A phenylalanine, with charged and aliphatic side chains for neighbours, marks the binding site on the target, holo-[acyl-carrier-protein] synthase from Coriobacteriia. The starting design is a 91-residue minibinder with four helices. All structures and binding effects here are computed, not measured.

Target sequence: MARAGIGVDMLEIARMRRAMERHPSILRRTFTEEECAYCETTARPAEHYAARFAAREAVLKALGTGFSDGIGMKDVSVGRGDDGRPRVVLMRRAAELAQAQGVQEVVLSLSHTREVAVANAVAVTQDVRPQVDDVPDPAREMQASFREARSVIDELERLQDGIMDILDSDTPSQEQTASAPASGDAMGE

Starting binder: SSYEEAFKIVEEALKAGDKDLEVYLEYILEIAEKLGLPQEAIDYFKEDIKIYKELKEEDPELYKRFTKFGKEDAKKFLKEIKEKLKKLLSQ

Here is the predicted structure of the unmutated complex.
Amino acid sequence: MARAGIGVDMLEIARMRRAMERHPSILRRTFTEEECAYCETTARPAEHYAARFAAREAVLKALGTGFSDGIGMKDVSVGRGDDGRPRVVLMRRAAELAQAQGVQEVVLSLSHTREVAVANAVAVTQDVRPQVDDVPDPAREMQASFREARSVIDELERLQDGIMDILDSDTPSQEQTASAPASGDAMGE
Amino acid sequence: SSYEEAFKIVEEALKAGDKDLEVYLEYILEIAEKLGLPQEAIDYFKEDIKIYKELKEEDPELYKRFTKFGKEDAKKFLKEIKEKLKKLLSQ
């Protein structure tokens, strides 16, 4: 029996426009390079940015994920197919969760009025697979997604890796103190 | 002893209660500074914190949408740092 998750979200375009005008660098920290490149070619970039921001929320709702599942801002993004239509790109934790749920595809529809951007997402499982053969090179799409700048969570992960590398490299096996605190917290809490 | 100073910062962060993401990021950044991470990485991340602080004042609802995925990860990371520092300091 096929299953499909559905998500809808929206964002007022004026709110996105104000944020990007006051903090231009937030765009490159929130959206992928590919997303920024496309949006900046349009007549009204704020509309397209707002739609892509709403798309992230709609996709996550369709996947049924919680907000605290460790998904980074850029782990869900909107690419473009060869036909120029929007296409969902899942990376890292978002891709893992989709795979664990058996999701084969997330179908996205973007629209907007002059005031509001709207995104609709449908997560399609194995038995409900639309006839979509406009993806000629999935590996290239995946590699392009990996080259993009990280979100706030990705920047945290880079800082985390640096800290952990230092701590791990400086953990000598020299003599430990005999009176060290009880260390048996492998199961303790 | 940079490890002892970092450990105190971790304990303070975990005792702070429920805070917004940028507060946890400030603690983590302070730890990174004590441990000697490269300055350019630290400076890049400082800019992110500044942007989120300003957005929080300007549009709190949009701020929450921009930052909603990071708070629990930051708290989880602080716990991991604490455990590793505890092992190093017990030597």

That phenylalanine, target Phe53, faces binder helix 4. Each candidate adds substitutions to the template, meaning the best design so far. Substituted residues always belong to the binder, and their contact partners to the target.

## Candidate 1: positions 47 and 77

p.Glu47Asp shortens a helix 3 residue that grazes target Ser25, and p.Phe77Ser removes a helix 4 ring lying against Gln160, Ile163 and Met164. Predicted binding stays about level, and the template is kept. Asp47 brushes target Arg29, Ser77 hydrogen-bonds to Gln160, and binder Ile31 reaches Ile163, perhaps offsetting the lost packing.

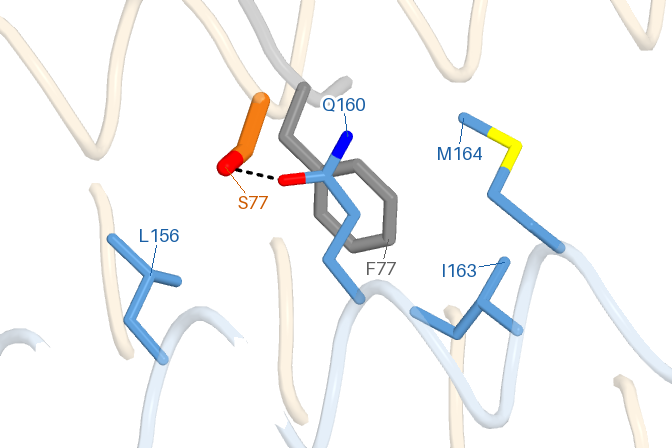
p.Phe77Ser beside target Gln160, Ile163 and Met164, with the old side chain gray, the new one orange and target residues blue. Each close-up shows one of several predicted models, with close polar atoms joined by dashes; the text goes by what most predictions agree on, which may be fewer bonds.

## Candidate 2: position 62

p.Leu62Arg replaces a helix 4 leucine resting on target Leu11 and Arg15. Carrying it, the binder is expected to be far weaker than the template, which stays. No reliable pose emerges. The likely problem is a positive charge forced into a hydrophobic contact beside another arginine.

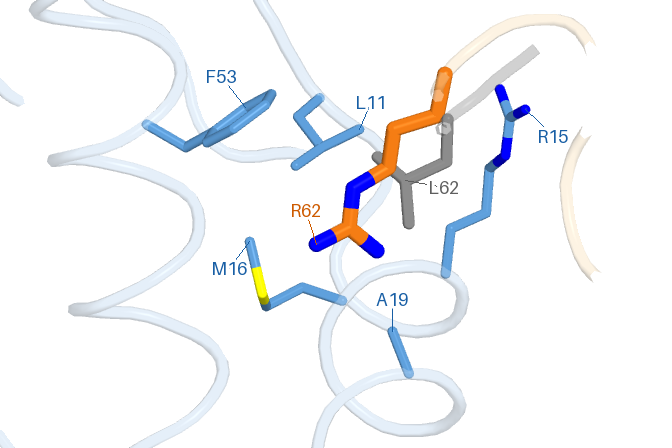
p.Leu62Arg laid onto the template's pose, near target Leu11, Arg15 and Phe53.

## Candidate 3: positions 47, 51 and 65

In helix 3, p.Glu47Asp alters the light contact with target Ser25, and p.Ile51Asn the packing against His23 and Ile26. In helix 4, p.Arg65Val removes a salt bridge to Asp9, a hydrogen bond to the Met10 backbone and contact with Phe53. Against the template, the prediction is worse, and all three are dropped. The binder cannot be placed with confidence, and the loss cannot be assigned to one substitution.

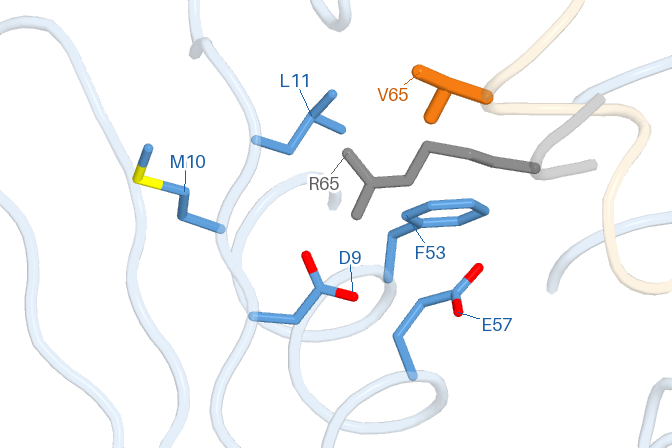
p.Arg65Val near target Asp9, Met10 and Phe53.

## Candidate 4: position 65

p.Arg65Leu alone replaces the arginine that engages target Asp9, Met10 and Phe53. Predicted binding goes down, so the arginine stays. The pose is again uncertain. Leucine, like valine, offers neither charge nor side-chain hydrogen bonds, suggesting that hydrophobic bulk is not enough here.

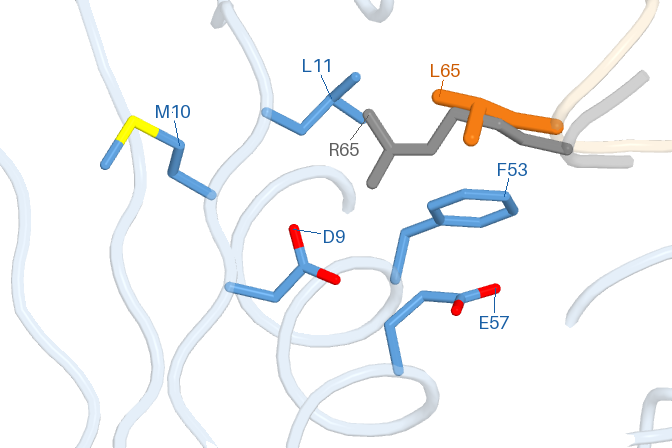
p.Arg65Leu near target Asp9, Met10 and Phe53.

## Candidate 5: positions 15, 72 and 76

p.Lys15Asn in helix 1 and p.Lys76Arg in helix 4 replace lysines with no steady partner, while p.Glu72Gln neutralizes a helix 4 residue touching target Ser68. With these, the binder is predicted to be stronger, and it becomes the template. Arg76 hydrogen-bonds to the target Gly70 backbone, Gln72 grazes Ser68 and Gly70, and Asn15 stays free. Binder Tyr44 also gains a backbone hydrogen bond with Arg29. The added bonds may explain the gain, though no substitution is tested alone.

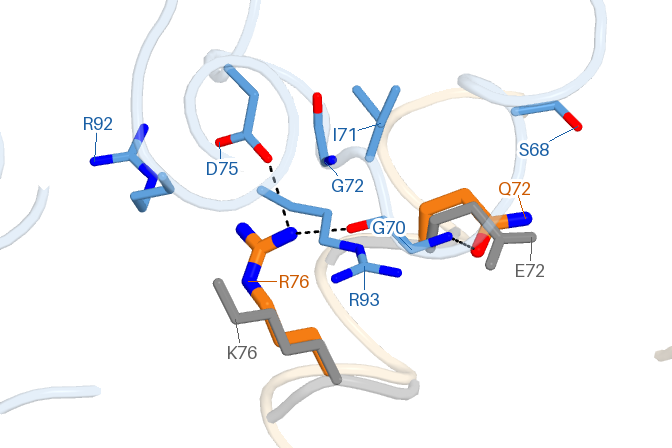
p.Glu72Gln and p.Lys76Arg near target Ser68 and Gly70, with the old binder laid onto the new pose.

## Candidate 6: positions 34, 58 and 69

p.Lys34His changes a helix 2 residue without lasting contacts. p.Glu58Gln neutralizes a helix 3 partner of target Arg22 and His23, and p.Phe69Glu replaces a helix 4 ring set against Arg56, Leu60 and Met73. The computed result is far worse than the template, and none is kept. There is no dependable pose. Charging a hydrophobic contact and losing the Arg22 salt bridge could both contribute.

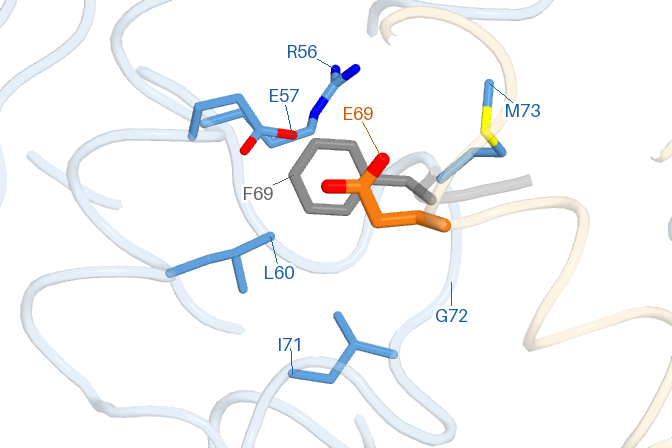
p.Phe69Glu among target Arg56, Leu60 and Met73.

## Candidate 7: position 37

p.Leu37Phe enlarges a residue in the loop between helices 2 and 3 that touches target Leu159, Gly162, Ile163 and Ile166. Predicted binding rises sharply, making this the template. The pose shifts: Phe37 lies against target Glu155 and Leu156, while binder Gln72 settles onto Gly70 and binder Lys84 onto Leu156. Some other packing is lost, so the ring probably helps by seating the binder differently along this target helix.

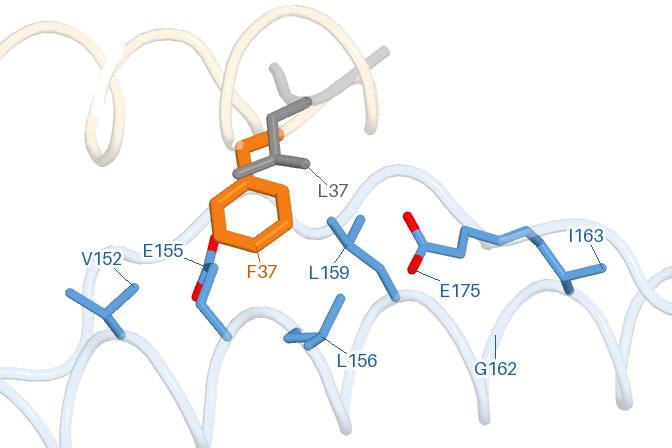
p.Leu37Phe beside target Glu155, Leu156, Leu159 and Ile163.

## Candidate 8: positions 66 and 67

In helix 4, p.Phe66Met replaces a ring contacting target Met16, Ile26, Thr30 and Phe53, and p.Thr67Ser changes a neighbour with no steady partner. Carrying both, the binder is modelled as far stronger and becomes the template. Met66 fits against target Ile26, Phe53 and Met73, while Ser67 remains unengaged. In the shifted pose, binder Glu54 forms a salt bridge with Arg22, and binder Arg65 takes over the Glu57 bridge from binder Lys68. This resettling may underlie the gain, which belongs to the pair.

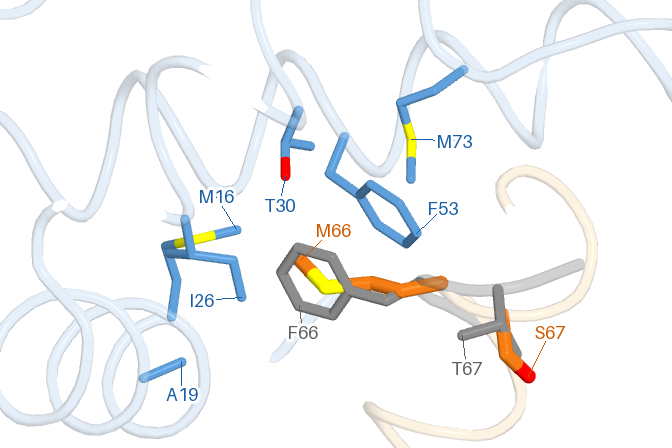
p.Phe66Met and p.Thr67Ser near target Ile26, Phe53 and Met73.

## Candidate 9: positions 3, 73 and 88

p.Tyr3Thr in helix 1 and p.Leu88Tyr in helix 4 change residues touching target Ile163, the latter only lightly. p.Asp73Met replaces a helix 4 acid that sits on Gly72, near Asp75, and hydrogen-bonds to the Met73 backbone. The prediction is far worse than for the template, which is retained. Thr3 and Tyr88 find no steady partners, and binder Met73 keeps only the Gly72 contact. The binder shifts, its Phe69 leaving target Phe53. The missing hydrogen bond is one plausible cause.

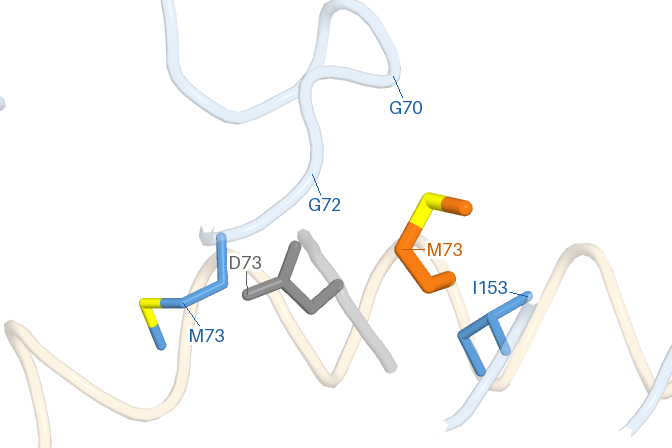
p.Asp73Met beside target Gly72 and Met73.

## Candidate 10: positions 35, 65 and 73

p.Leu35Arg replaces a helix 2 contact with target Leu159. p.Arg65Lys changes the partner of Asp9, Met10, Phe53 and Glu57, and p.Asp73Glu lengthens the partner of Gly72 and Met73. Predicted binding falls steeply, and the set is discarded. In a shifted pose, Arg35 pairs with target Asp170. Lys65 holds Asp9, Leu11 and Phe53 but loses Glu57 and the Met10 backbone, while Glu73 loses the Met73 backbone. Preserving charge apparently does not preserve hydrogen-bond geometry, although Arg35 may share the blame.

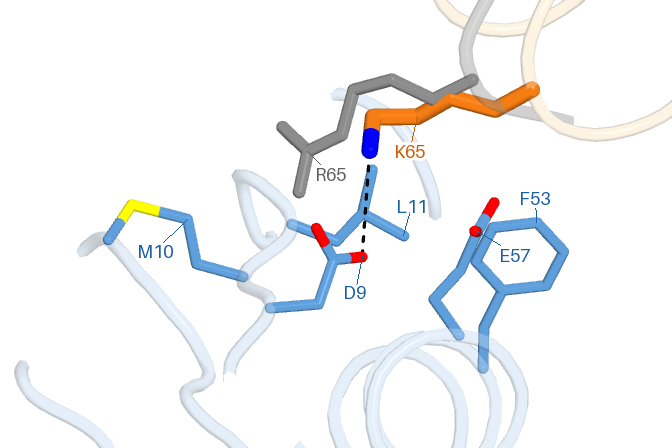
p.Arg65Lys near target Asp9, Met10 and Glu57.

## Candidate 11: position 3

p.Tyr3Phe removes the hydroxyl from a ring resting on target Ile163. The binder is expected to bind about as well as the template, which stays. The pose shifts, Phe3 has no steady contact, and binder Lys84 leaves target Leu156, so both contacts look dispensable.

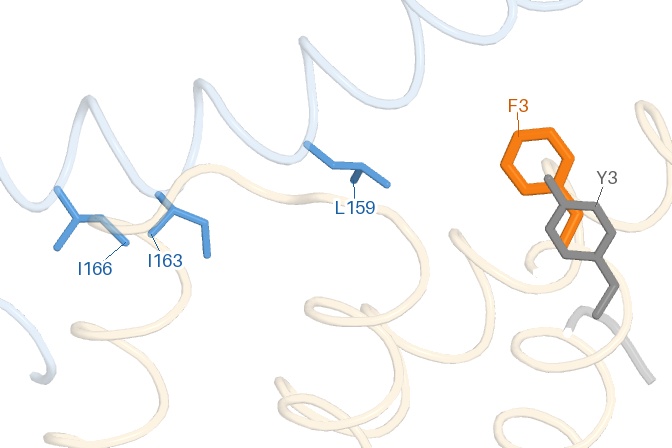
p.Tyr3Phe near target Leu159, Ile163 and Ile166.

## Candidate 12: positions 7, 66 and 72

p.Phe7Tyr changes an unengaged helix 1 residue. Two reversions accompany it: p.Met66Phe, facing target Ile26, Phe53 and Met73, and p.Gln72Glu, facing Gly70 and Ile71. The prediction roughly matches the template, and nothing is adopted. Although the pose shifts, both restored residues keep those contacts, with Phe66 adding Thr30 and Glu72 nearing the like-charged Asp69. Tyr7 remains free. Methionine at binder position 66 therefore seems not to be essential.

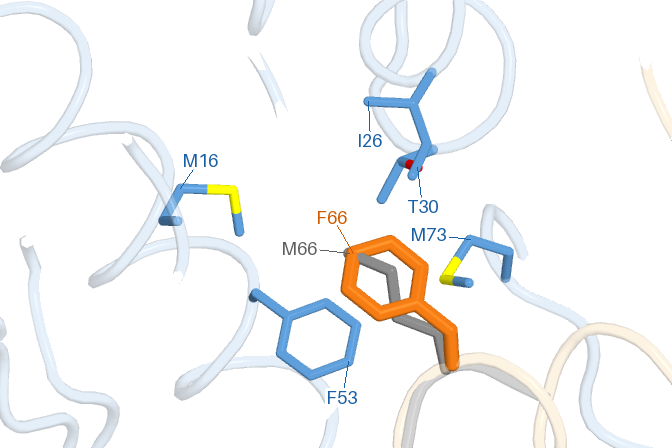
p.Met66Phe among target Ile26, Thr30, Phe53 and Met73.

## Candidate 13: positions 44 and 66

p.Tyr44Val shrinks a helix 3 residue that holds target Arg29 through packing and a backbone hydrogen bond. p.Met66Leu alters the contact with Ile26, Phe53 and Met73. Computed binding declines, leaving the template unchanged. Val44 only skims Arg29, and Leu66 trades Ile26 for Thr30. As the pose moves, binder Glu47 and Ile51 also lose their packing against Arg29, so a looser grip on that arginine may be responsible.

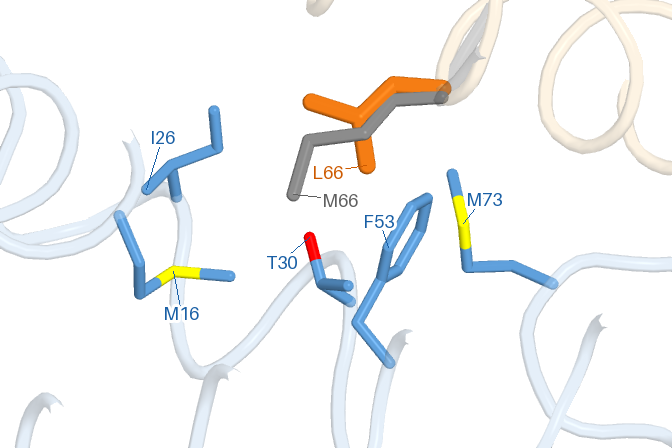
p.Met66Leu among target Ile26, Thr30, Phe53 and Met73.

## Candidate 14: positions 35, 41 and 55

p.Leu35Arg again replaces the leucine on target Leu159. In helix 3, p.Ala41Ser changes an unengaged residue, and p.Leu55Arg one that grazes Ala19, His23 and Ile26. With these, the binder is predicted to be weaker than the template, and it is set aside. Arg35 and Ser41 have no steady partners, while Arg55 presses against Ala19 and Ile26. The pose shifts, costing binder Glu58 its His23 hydrogen bond and binder Phe69 its Phe53 contact. Either arginine may be ill suited to its largely nonpolar surroundings.

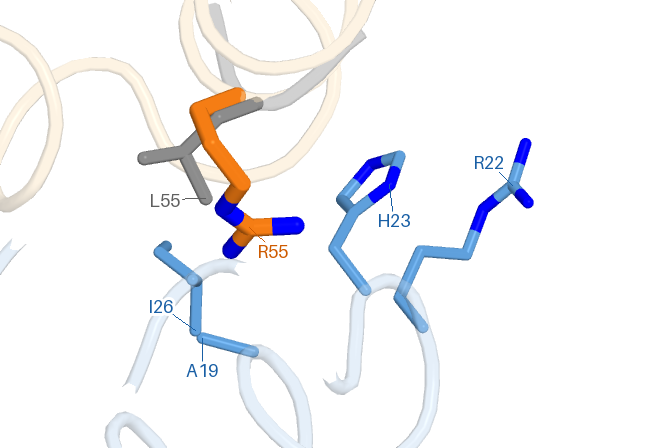
p.Leu55Arg near target Ala19, His23 and Ile26.

## Candidate 15: positions 54 and 55

In helix 3, p.Glu54Tyr replaces an acid that pairs with target Arg22 and touches His23, and p.Leu55His alters the light contact with Ala19, His23 and Ile26. Against the template, the modelled result is worse, so neither is kept. Tyr54 lies on Arg22 and His23, and His55 on Ala19. In the shifted pose, binder Glu58 loses its bonds to Arg22 and His23. The new packing probably cannot replace the lost charge pairing.

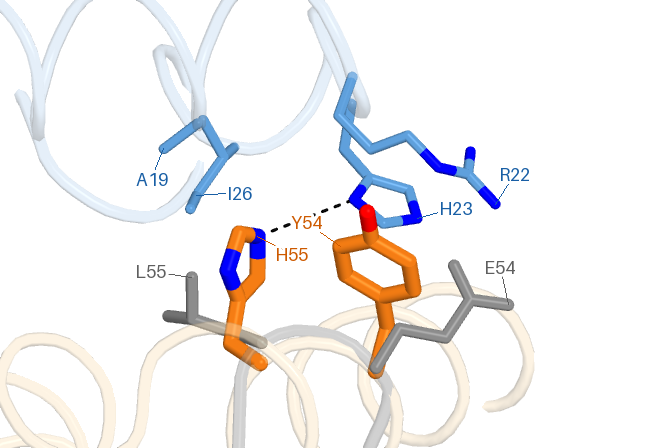
p.Glu54Tyr and p.Leu55His near target Ala19, Arg22 and His23.

## Candidate 16: positions 51, 69 and 77

p.Ile51Leu reshapes a residue touching target His23, Ser25, Ile26 and Arg29. p.Phe69Leu removes the ring among Phe53, Arg56, Glu57, Leu60, Gly72 and Met73, and p.Phe77Tyr adds a hydroxyl to the ring on Val152. Predicted binding drops, and the template stands. The pose shifts, with Leu51 retaining only His23 and Ile26, Leu69 only Arg56, Leu60 and Met73, and Tyr77 brushing Leu159. Thinner packing is the likely cause, though the three effects cannot be separated.

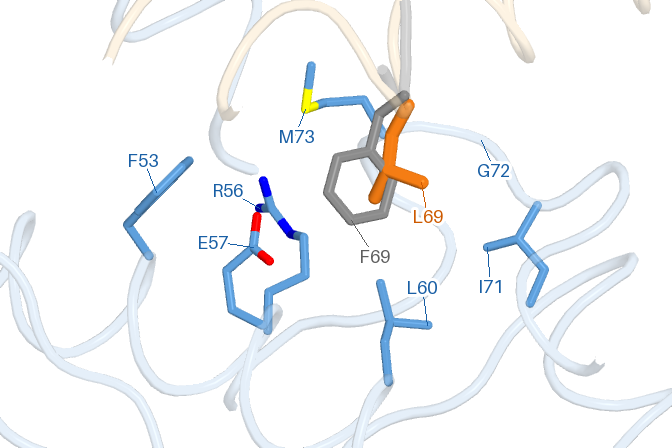
p.Phe69Leu among target Phe53, Arg56, Leu60 and Met73.

## What the predictions favor

The best design is candidate 8, predicted to bind far better than the start and modelled with a confident interface. It carries p.Lys15Asn, p.Leu37Phe, p.Phe66Met, p.Thr67Ser, p.Glu72Gln and p.Lys76Arg.

Final binder: SSYEEAFKIVEEALNAGDKDLEVYLEYILEIAEKLGFPQEAIDYFKEDIKIYKELKEEDPELYKRMSKFGKQDAKRFLKEIKEKLKKLLSQ

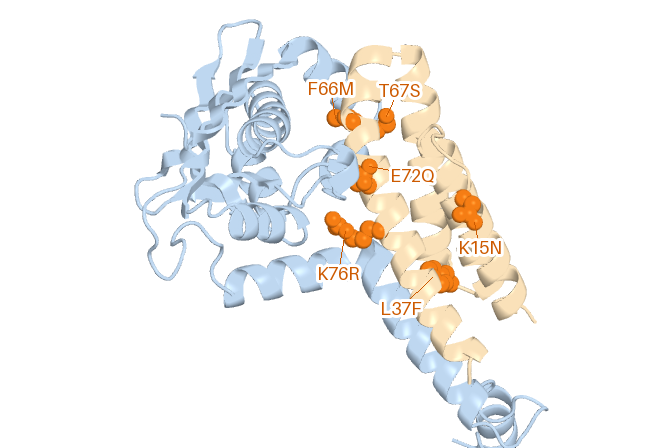
The final complex, with the target pale blue, the binder pale orange and side chains that differ from the start as orange spheres.

The clearest preferences come from single substitutions. The predictions favor an aromatic ring at binder position 37 against the target helix bearing Leu159, leucine at 62 against target Leu11, and arginine at 65 to join target Asp9, Glu57 and the Met10 backbone beside Phe53.

Combined substitutions suggest the rest. Binder helix 4 fares best with methionine or phenylalanine at 66 and phenylalanine at 69 around target Phe53, plus aspartate at 73 and arginine at 76 to bond with the target's loop backbone. Helix 3 is best served by Tyr44 and Ile51 around target Arg29, and by acids at 54 and 58 facing target Arg22.

The predictions disfavor charge at the binder's hydrophobic positions, clearly at 62 and possibly at 35, 55 and 69, as well as aliphatic replacements for its Arg65. They also argue for caution with conservative substitutions wherever a side chain hydrogen-bonds to the target's backbone.